Reading a binder interface on a YbaK-domain protein

The target is a YbaK/aminoacyl-tRNA synthetase-associated domain-containing protein, or one domain of it. The binder is a minibinder of 88 residues, built mostly from helices. Every structure here, and every effect on binding, comes out of a prediction model; none has been measured in a laboratory.

Target sequence: MTMNLKKFLEENKIWHRFITKSRESGHTLESAELAGLDANRLAKSLVLLDEEKNAYLVIIPGPCKMNFEKARKGFGVKKLHLAPFEETKNYSGYEPGETPPIHHLVPMRTGLDKRFLQYETMYGGGGDKSLVVELKVADVVRLNKAIVSDFCSDS

Starting design: GELTDEELSQEMVLLYLEMMSEVRKREVEGKEERKEKKRELRAIFEELLAIKDSERKRIGYVLLKRLVKEEGMEPLEAAKKALAKVQN

Co-folded model of the target and the binder:
């Protein structure tokens, strides 16, 4: 099964803009530099699992380190851990480092970090290591039915 | 129908983002005035979203939505009225 973000965005008439990096990268902070973007506006989308293998998505700013305690509280669950990298594609449909903040293979309960609420648009993985996608924050919330909370470590 | 607590929070965030977009578009105001309004609007929204009593939070949301969407009230003014309604 092959995901096609561009086709999804066009067919559903979702406002977007693709930005080409100067070279390929799967690393969020490097990707912000290569695309000439504010790293705070470039999201990393992380797949988490609970003890029953239910999947959750957490969308946080590139410089931010995820806080698992805040994630557990935000979703109202007792335990969460990062999905093994080799398993993330089974949930998101994308390789790590390419994962957009919307359009995932398996529906997942999704959390968006509250810091994105200060922007009208945000950036995320474009479905390819050469691409970044720009999307409206409201569309990321709406299409994921996202909860919005603090998911980041203070430091 | 009635929204669950999670659905209510999602709708409040979506309404907030719409309101913030409207504040950004008001070209008549100076850059510093718009920045101050955005800061105030964000603070009020955080208070509204933090309301633990679901019924009071819902009342605030319904009023806010009516003021903005049906009556065309200026976003910061509407937010202040909605917060005042549900703080006590």
């Amino acid at each position: 099964m092959t995901m096609n973000l561009k086709k999804f965005l066009e067919e559903n008439k979702i406002w977007h803009r693709f930005i080409t990096k100067s070279r390929e990268s799967g690393h969020t902070l490097e990707s912000a530099e290569l695309a000439g973007l504010d790293a705070n506006r470039l999201a990393k989308s992380l797949v988490l699992l609970d003890e029953e293998k239910n999947a959750y998505l957490v969308i946080i700013p590139g410089p931010c380190k995820m806080n698992f305690e805040k994630a557990r509280k935000g979703f109202g669950v007792k335990k969460l851990h990062l999905a093994p990298f080799e398993e993330t594609k089974n949930y998101s449909g994308y390789e790590p480092g390419e994962t957009p903040p919307i359009h995932h293979l398996v529906p997942m309960r999704t959390g968006l970090d509250k810091r994105f609420l200060q922007y009208e648009t945000m950036y995320g993985g474009g479905g390819d290591k050469s691409l970044v996608v720009e999307l409206k924050v409201a569309d990321v919330v709406r299409l994921n039915k996202a909860i919005v909370s603090d998911f980041c470590s203070d430091s | 129908g009635e929204l669950t607590d999670e659905e209510l929070s999602q709708e409040m965030v979506l309404l907030y983002l719409e309101m913030m977009s409207e504040v950004r578009k008001r070209e008549v105001e100076g850059k510093e005035e718009r920045k101050e309004k955005k800061r105030e609007l964000r603070a009020i929204f955080e208070e509204l979203l933090a309301i633990k009593d679901s019924e009071r939070k819902r009342i605030g949301y319904v009023l806010l939505k009516r003021l903005v969407k049906e009556e065309g009230m200026e976003p910061l003014e509407a937010a202040k009225k909605a917060l005042a309604k549900v703080q006590n």

How does the starting design sit? Its first helix does nearly all the work. At one end, E6 forms a salt bridge with target R109 and packs on target I147, while Q10 hydrogen-bonds to the backbone of target K145 and packs on K145 and A146. In the middle, V13, L14 and L17 form a greasy stripe against target L117, V137, A138, V141, R142 and V148. At the far end, S21 hydrogen-bonds to target E120, and R24 packs on E120 and hydrogen-bonds to the backbone of target Q118.

Each design below is a set of changes to the parent, meaning the best design so far. A set predicted to do better becomes the next parent; any other set is dropped. Before reading each solution, try to guess it.

Problem: Three changes fall on helix 1: E6V removes a negative charge, L14F puts a ring in place of a leucine, and R24N swaps a long charged side chain for a short neutral one. What happens to the complex?

Solution: The design is predicted to destabilize the complex by a large margin, and the parent stays. The model finds no placement it trusts, so there are no new contacts to read. In the parent, L14 packs on target A138, V141 and R142, and R24 reaches E120 and Q118. Asparagine is probably too short to replace that arginine, but three changes came together and none can be singled out.

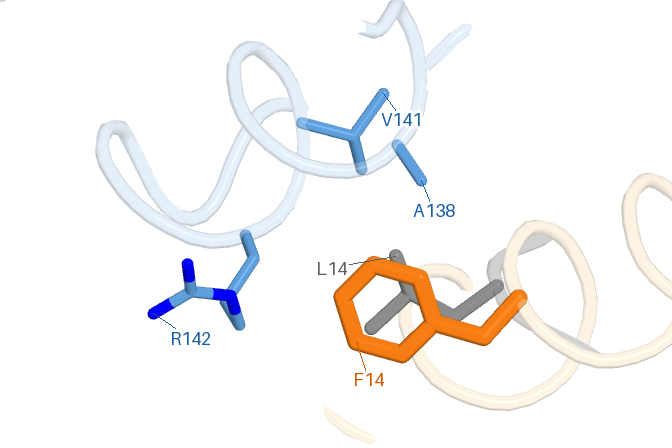
L14F on the binder's first helix, with the old side chain gray, the new one orange and target residues A138, V141 and R142 blue. The close-ups each come from a single predicted structure, whose polar contacts are dashed; only those that persist from model to model count as bonds in the text.

Problem: Helix 1 changes again, with Q10R, L14D and R24N. Two of these alter charge near the middle of the helix. Can the site accept them?

Solution: A large predicted loss follows, again without a dependable pose. L14 had been packing on target A138, V141 and R142, and Q10 on K145 and A146. An aspartate at 14 probably suits the greasy A138 and V141 poorly. The three effects cannot be separated, and the parent is unchanged.

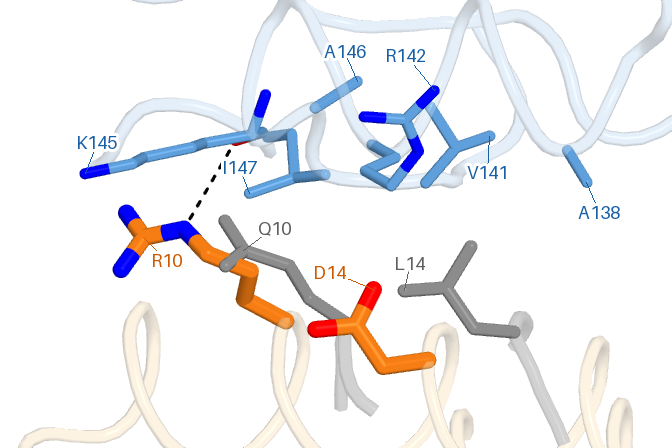
Q10R and L14D, with target residues A138, V141, R142, K145, A146 and I147.

Problem: Now try gentler swaps on helix 1. L17M keeps a greasy side chain, and R24K keeps a positive charge. Is similar good enough?

Solution: No: the complex is predicted to be strongly destabilized, and the model cannot settle on a pose. The parent's L17 packs on target L117, V137 and A138, while its R24 serves Q118 and E120. Since lysine keeps the charge, charge alone may not be all that position 24 supplies, though L17M could equally be at fault.

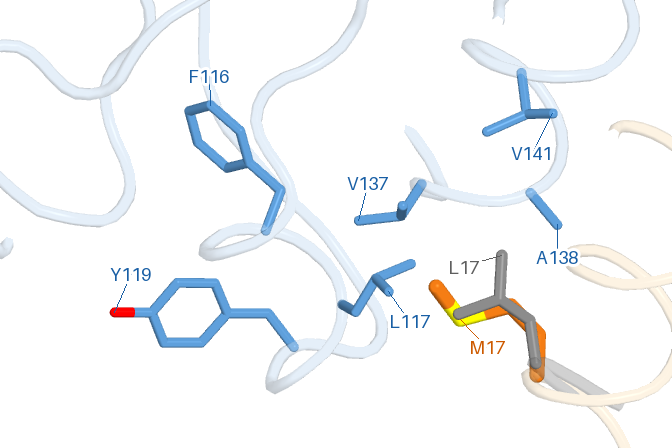
L17M, with target residues F116, L117, Y119, V137, A138 and V141.

Problem: Q10V makes a polar position on helix 1 greasy, and R42F replaces a charged side chain on helix 2 with an aromatic ring. Does the surface prefer the greasier pair?

Solution: This design is predicted to stabilize the complex by a large margin, and it becomes the parent. V10 gives up the hydrogen bond to the backbone of target K145 and the packing on A146, but still packs on K145. R42 made only slight contact with target Q118, whereas F42 packs on L117, where a ring probably suits a greasy neighbor. Elsewhere, R24 gains a salt bridge with target E120 and E46 one with K114. The two changes share the credit.

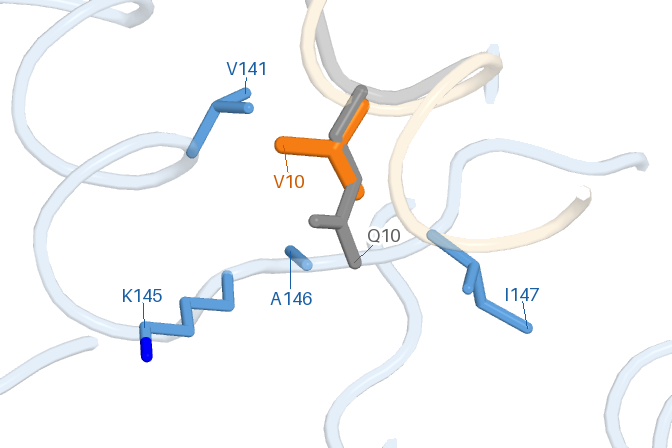
Q10V, with target residues V141, K145, A146 and I147.

Problem: Four changes to the new parent: V13T, L17I and R24L on helix 1, and E46L on helix 2. Two trim or reshape greasy contacts, and two erase charges. What is the balance?

Solution: A plain predicted loss, so the parent stands. T13 keeps the packing on target V141 and V148 and adds L117, while I17 keeps V137 and A138 but drops L117. L24 holds no steady contact, and L46 packs on target K114 without a salt bridge. Leucine has no charge to pair with E120 or K114, which probably contributes.

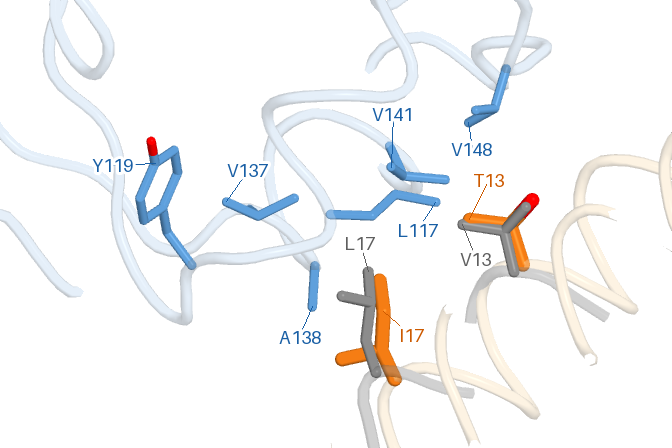
V13T and L17I, with target residues L117, Y119, V137, A138, V141 and V148.

Problem: S9G lies on helix 1, K31P and L49Y on helix 2, and I59E on helix 3. None of the four original side chains steadily touches the target. Can changing them matter?

Solution: It can: the set brings a plain predicted gain and is carried forward. Only Y49 makes a new contact of its own, packing on target V148 and hydrogen-bonding to its backbone. Tyrosine offers both a ring and a polar group, which probably helps here. F42 also gains packing on target K114, while E6 loses both its salt bridge with R109 and its packing on I147. Positions 9, 31 and 59 still have no steady contact, so any effect they have is not visible at the interface.

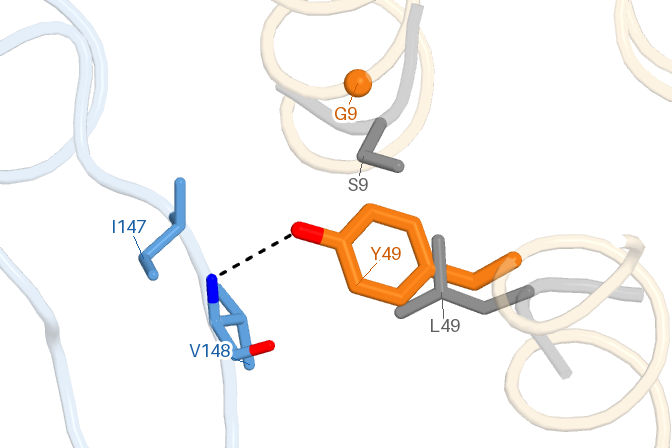
S9G and L49Y, with target residues I147 and V148.

Problem: Y16F takes a hydroxyl off a ring on helix 1. On helix 2, K38M and E40Q each remove a charge. Is anything gained or lost?

Solution: The design is predicted to stabilize the complex, a plain gain, and it is the parent from here on. F16 packs on target L117 just as Y16 did, so losing the hydroxyl costs no listed contact. M38 only grazes target Q118, and Q40 touches nothing steadily. V13 now packs on L117 too. These contacts explain the gain only in part.

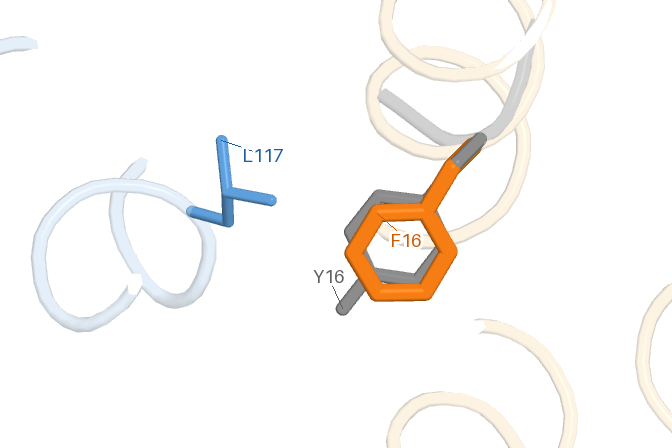
Y16F, with target residue L117.

Problem: Three changes fall on helix 2: F45S loses a ring, E46D shortens an acid while keeping its charge, and Y49Q replaces an aromatic with a polar chain. How much does helix 2 matter?

Solution: Enough for a plain predicted loss; the parent stays. D46 keeps the salt bridge with target K114, and S45 makes the same slight contact with L117 as F45 did. Q49, however, loses the packing on V148 and the hydrogen bond to its backbone, probably because glutamine has no ring to offer. F16 also stops packing on L117, although E6 regains I147 and R24 gains Y119.

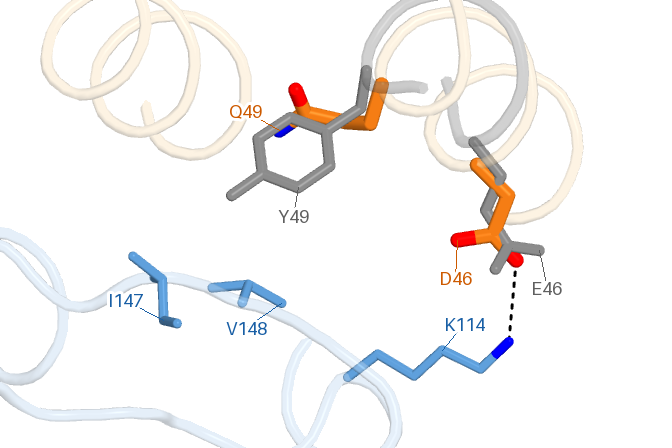
E46D and Y49Q, with target residues K114, I147 and V148.

Problem: L14E and M20R both bring charge to helix 1, one negative and one positive. Could new polar contacts pay for lost greasy ones?

Solution: They do not, and the predicted loss is large. R20 does gain hydrogen bonds to the backbone of target L117 and Q118, and packs on Q118. But E14 merely brushes A138 and R142, where L14 had packed on both and on V141. V13 loses L117, S21 loses E120, and R24 loses its hydrogen bond to Q118. A charged glutamate probably fits poorly against that greasy patch.

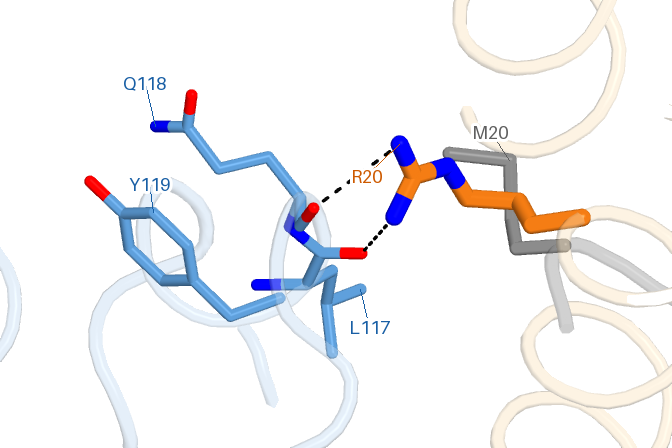
M20R, with target residues L117, Q118 and Y119.

Problem: L17F enlarges a greasy side chain on helix 1. On helix 2, F42A removes a ring, E46N removes a charge, and Y49L removes a ring and its hydroxyl. Which contacts survive?

Solution: The complex is predicted to be strongly destabilized. F17 keeps all three of its partners, target L117, V137 and A138. On helix 2, A42 loses L117, N46 loses the salt bridge with K114, and L49 loses V148. Alanine is probably too small to replace the ring at 42, though the changes are not separated. E6 regains R109 and I147, which does not rescue the design.

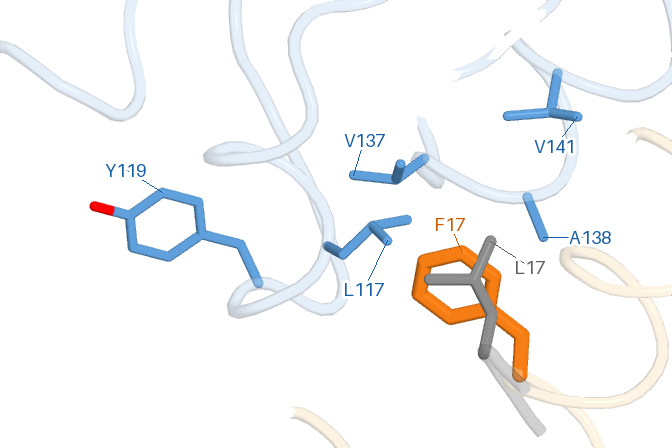
L17F, with target residues L117, Y119, V137, A138 and V141.

Problem: L17F and F42A return, now with L3E and E29K, two charge changes in loops away from the target. E46 and Y49 are left alone. Does that restore binding?

Solution: No, a large loss is predicted again. F17 still packs on target L117, V137 and A138, and A42 still touches nothing. V13 loses L117 and V148, and L14 loses V141, while positions 3 and 29 make no steady contact before or after. L17F and F42A occur together in both designs, so either could be responsible.

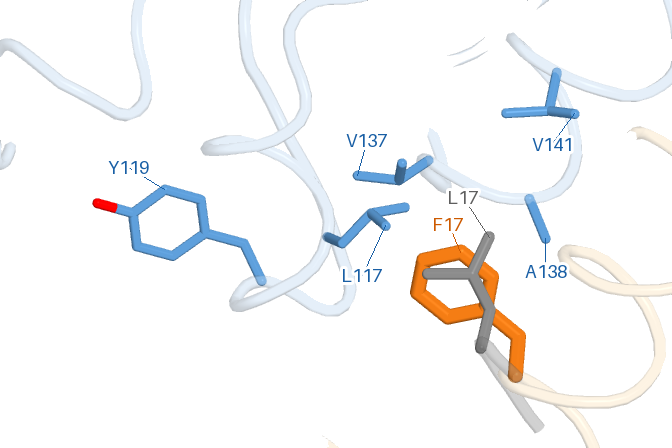
L17F beside F42A, L3E and E29K, with target residues L117, Y119, V137, A138 and V141.

Problem: V10A, V13S and R24M shrink or neutralize side chains on helix 1, and F45L swaps a ring for a leucine on helix 2. Can the helix spare this much?

Solution: Apparently not: the predicted loss is large, and no trustworthy pose emerges. The parent's V10 packs on target K145, V13 on L117, V141 and V148, and R24 binds E120 and Q118. Serine is smaller and more polar than valine, so it probably covers that greasy patch less well. The shares of the four changes remain unknown.

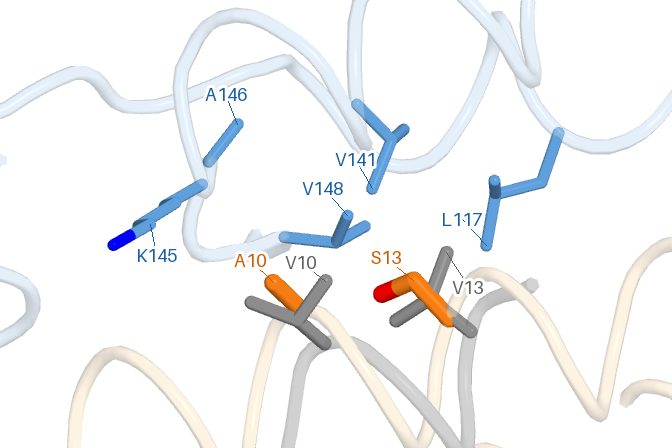
V10A and V13S, with target residues L117, V141, K145, A146 and V148.

Problem: V10I, L17M and R24M on helix 1 and F42I on helix 2 are all greasy replacements. Is greasiness enough?

Solution: It is not, with a large predicted loss. I10 still packs on target K145, and M17 keeps L117, V137 and A138. M24, though, has only a faint contact with Q118, and I42 loses L117. Methionine has no charge to pair with E120, a probable part of the cost. F45 picks up L117, but V13 loses it.

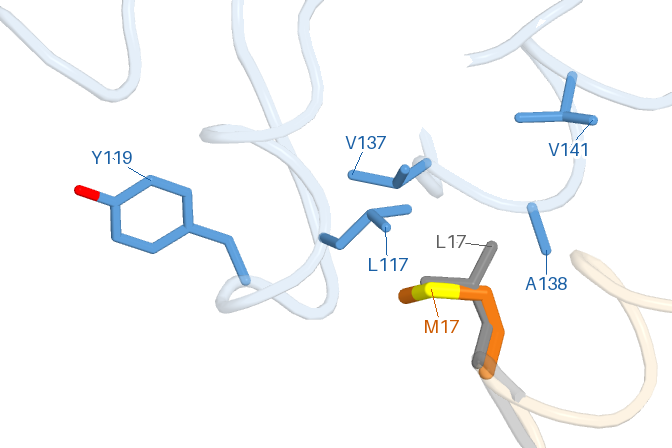
L17M, with target residues L117, Y119, V137, A138 and V141.

Problem: On helix 1, V10M and L17W add bulk, while M20T makes a greasy position small and polar. Will more contact mean better binding?

Solution: The prediction says otherwise, with strong destabilization. M10 keeps target K145. W17 keeps L117, V137 and A138, adds E120, and hydrogen-bonds to the backbone of Y119; T20 hydrogen-bonds to the backbone of L117, and R24 gains packing on Y119. The contacts do not explain the loss.

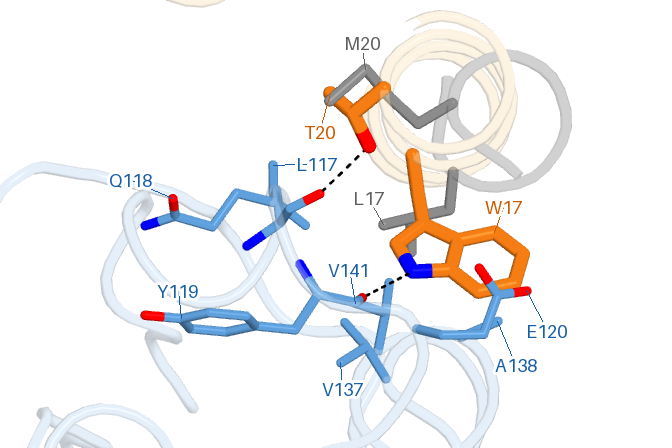
L17W and M20T, with target residues L117, Q118, Y119, E120, V137, A138 and V141.

Problem: F16W enlarges a ring on helix 1, and E46D shortens an acid on helix 2. Does either position tolerate the new size?

Solution: Together they give a plain predicted loss. D46 again keeps its salt bridge with target K114, but W16 no longer packs on L117, perhaps because tryptophan is too large there. V13 loses L117 as well, though F45 gains it.

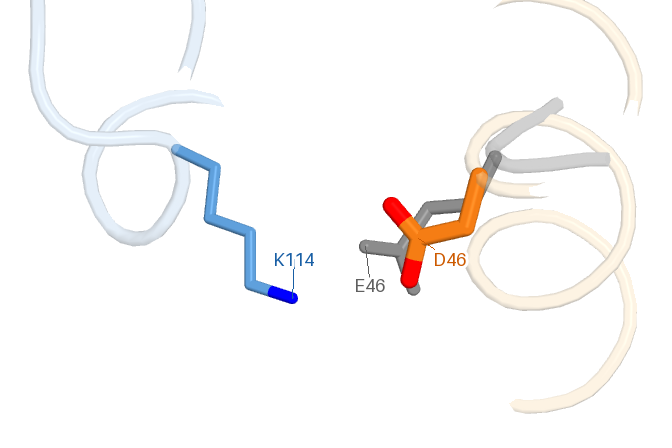
E46D, with target residue K114.

Problem: L14Q, L17R and R24W on helix 1 exchange greasy for polar and charged for aromatic, and Y49F on helix 2 drops a hydroxyl. Does the binder stay where it was?

Solution: It does not: the loss is predicted to be large, and the binder lands in a different pose. R17 packs on target H103 and L105 and hydrogen-bonds to the backbone of H104, W24 packs on P107 and M108, and F49 packs on M1. Q14 has no steady contact. Replacing two leucines with polar side chains probably weakens the hold on the original site.

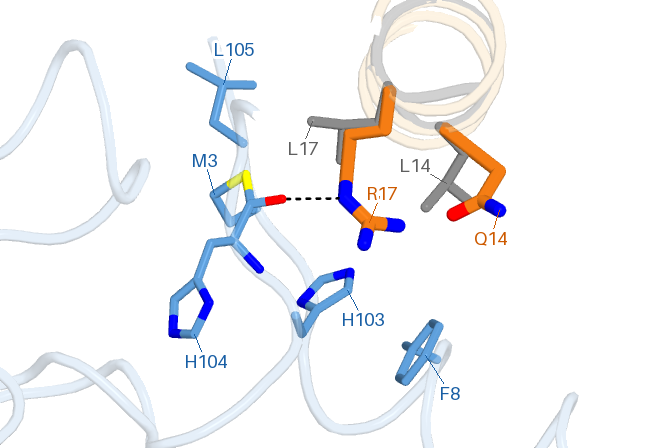
L14Q and L17R, with the old binder laid onto the new pose, near target residues M3, F8, H103, H104 and L105.

The best design is therefore the parent that gained Y16F, K38M and E40Q, on top of Q10V, R42F, S9G, K31P, L49Y and I59E. Against the starting design, its predicted gain is large, and the model is confident of its interface.

Final design: GELTDEELGVEMVLLFLEMMSEVRKREVEGPEERKEKMRQLFAIFEELYAIKDSERKREGYVLLKRLVKEEGMEPLEAAKKALAKVQN

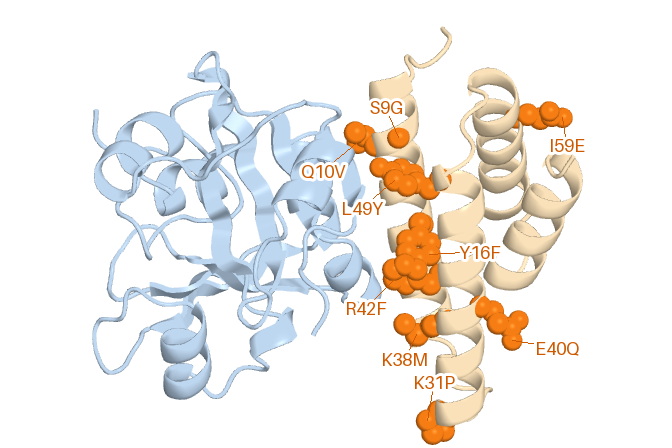
The whole final complex, with the target pale blue, the binder pale orange and the side chains that differ from the start shown as orange spheres.

What does this target want from a binder? The predictions favor a greasy stripe on helix 1, with V10 on target K145 and V13, L14, F16 and L17 covering L117, V137, A138, V141, R142 and V148. Position 14 does best as leucine; phenylalanine, aspartate, glutamate and glutamine all appear only in losing sets. At 17, even replacements that keep every contact of leucine fall in losing sets. Position 24 favors arginine, which reaches both E120 and the backbone of Q118.

Helix 2 adds an aromatic at 42 for L117, an acid at 46 for K114, and a tyrosine at 49 for V148. The predictions advise against polar or charged side chains at 14, loss of the ring at 42, and loss of charge at 24. They also warn against counting contacts, since added ones can accompany a large loss. Because every design combined several changes, these remain preferences for whole sets, not proven effects of single residues.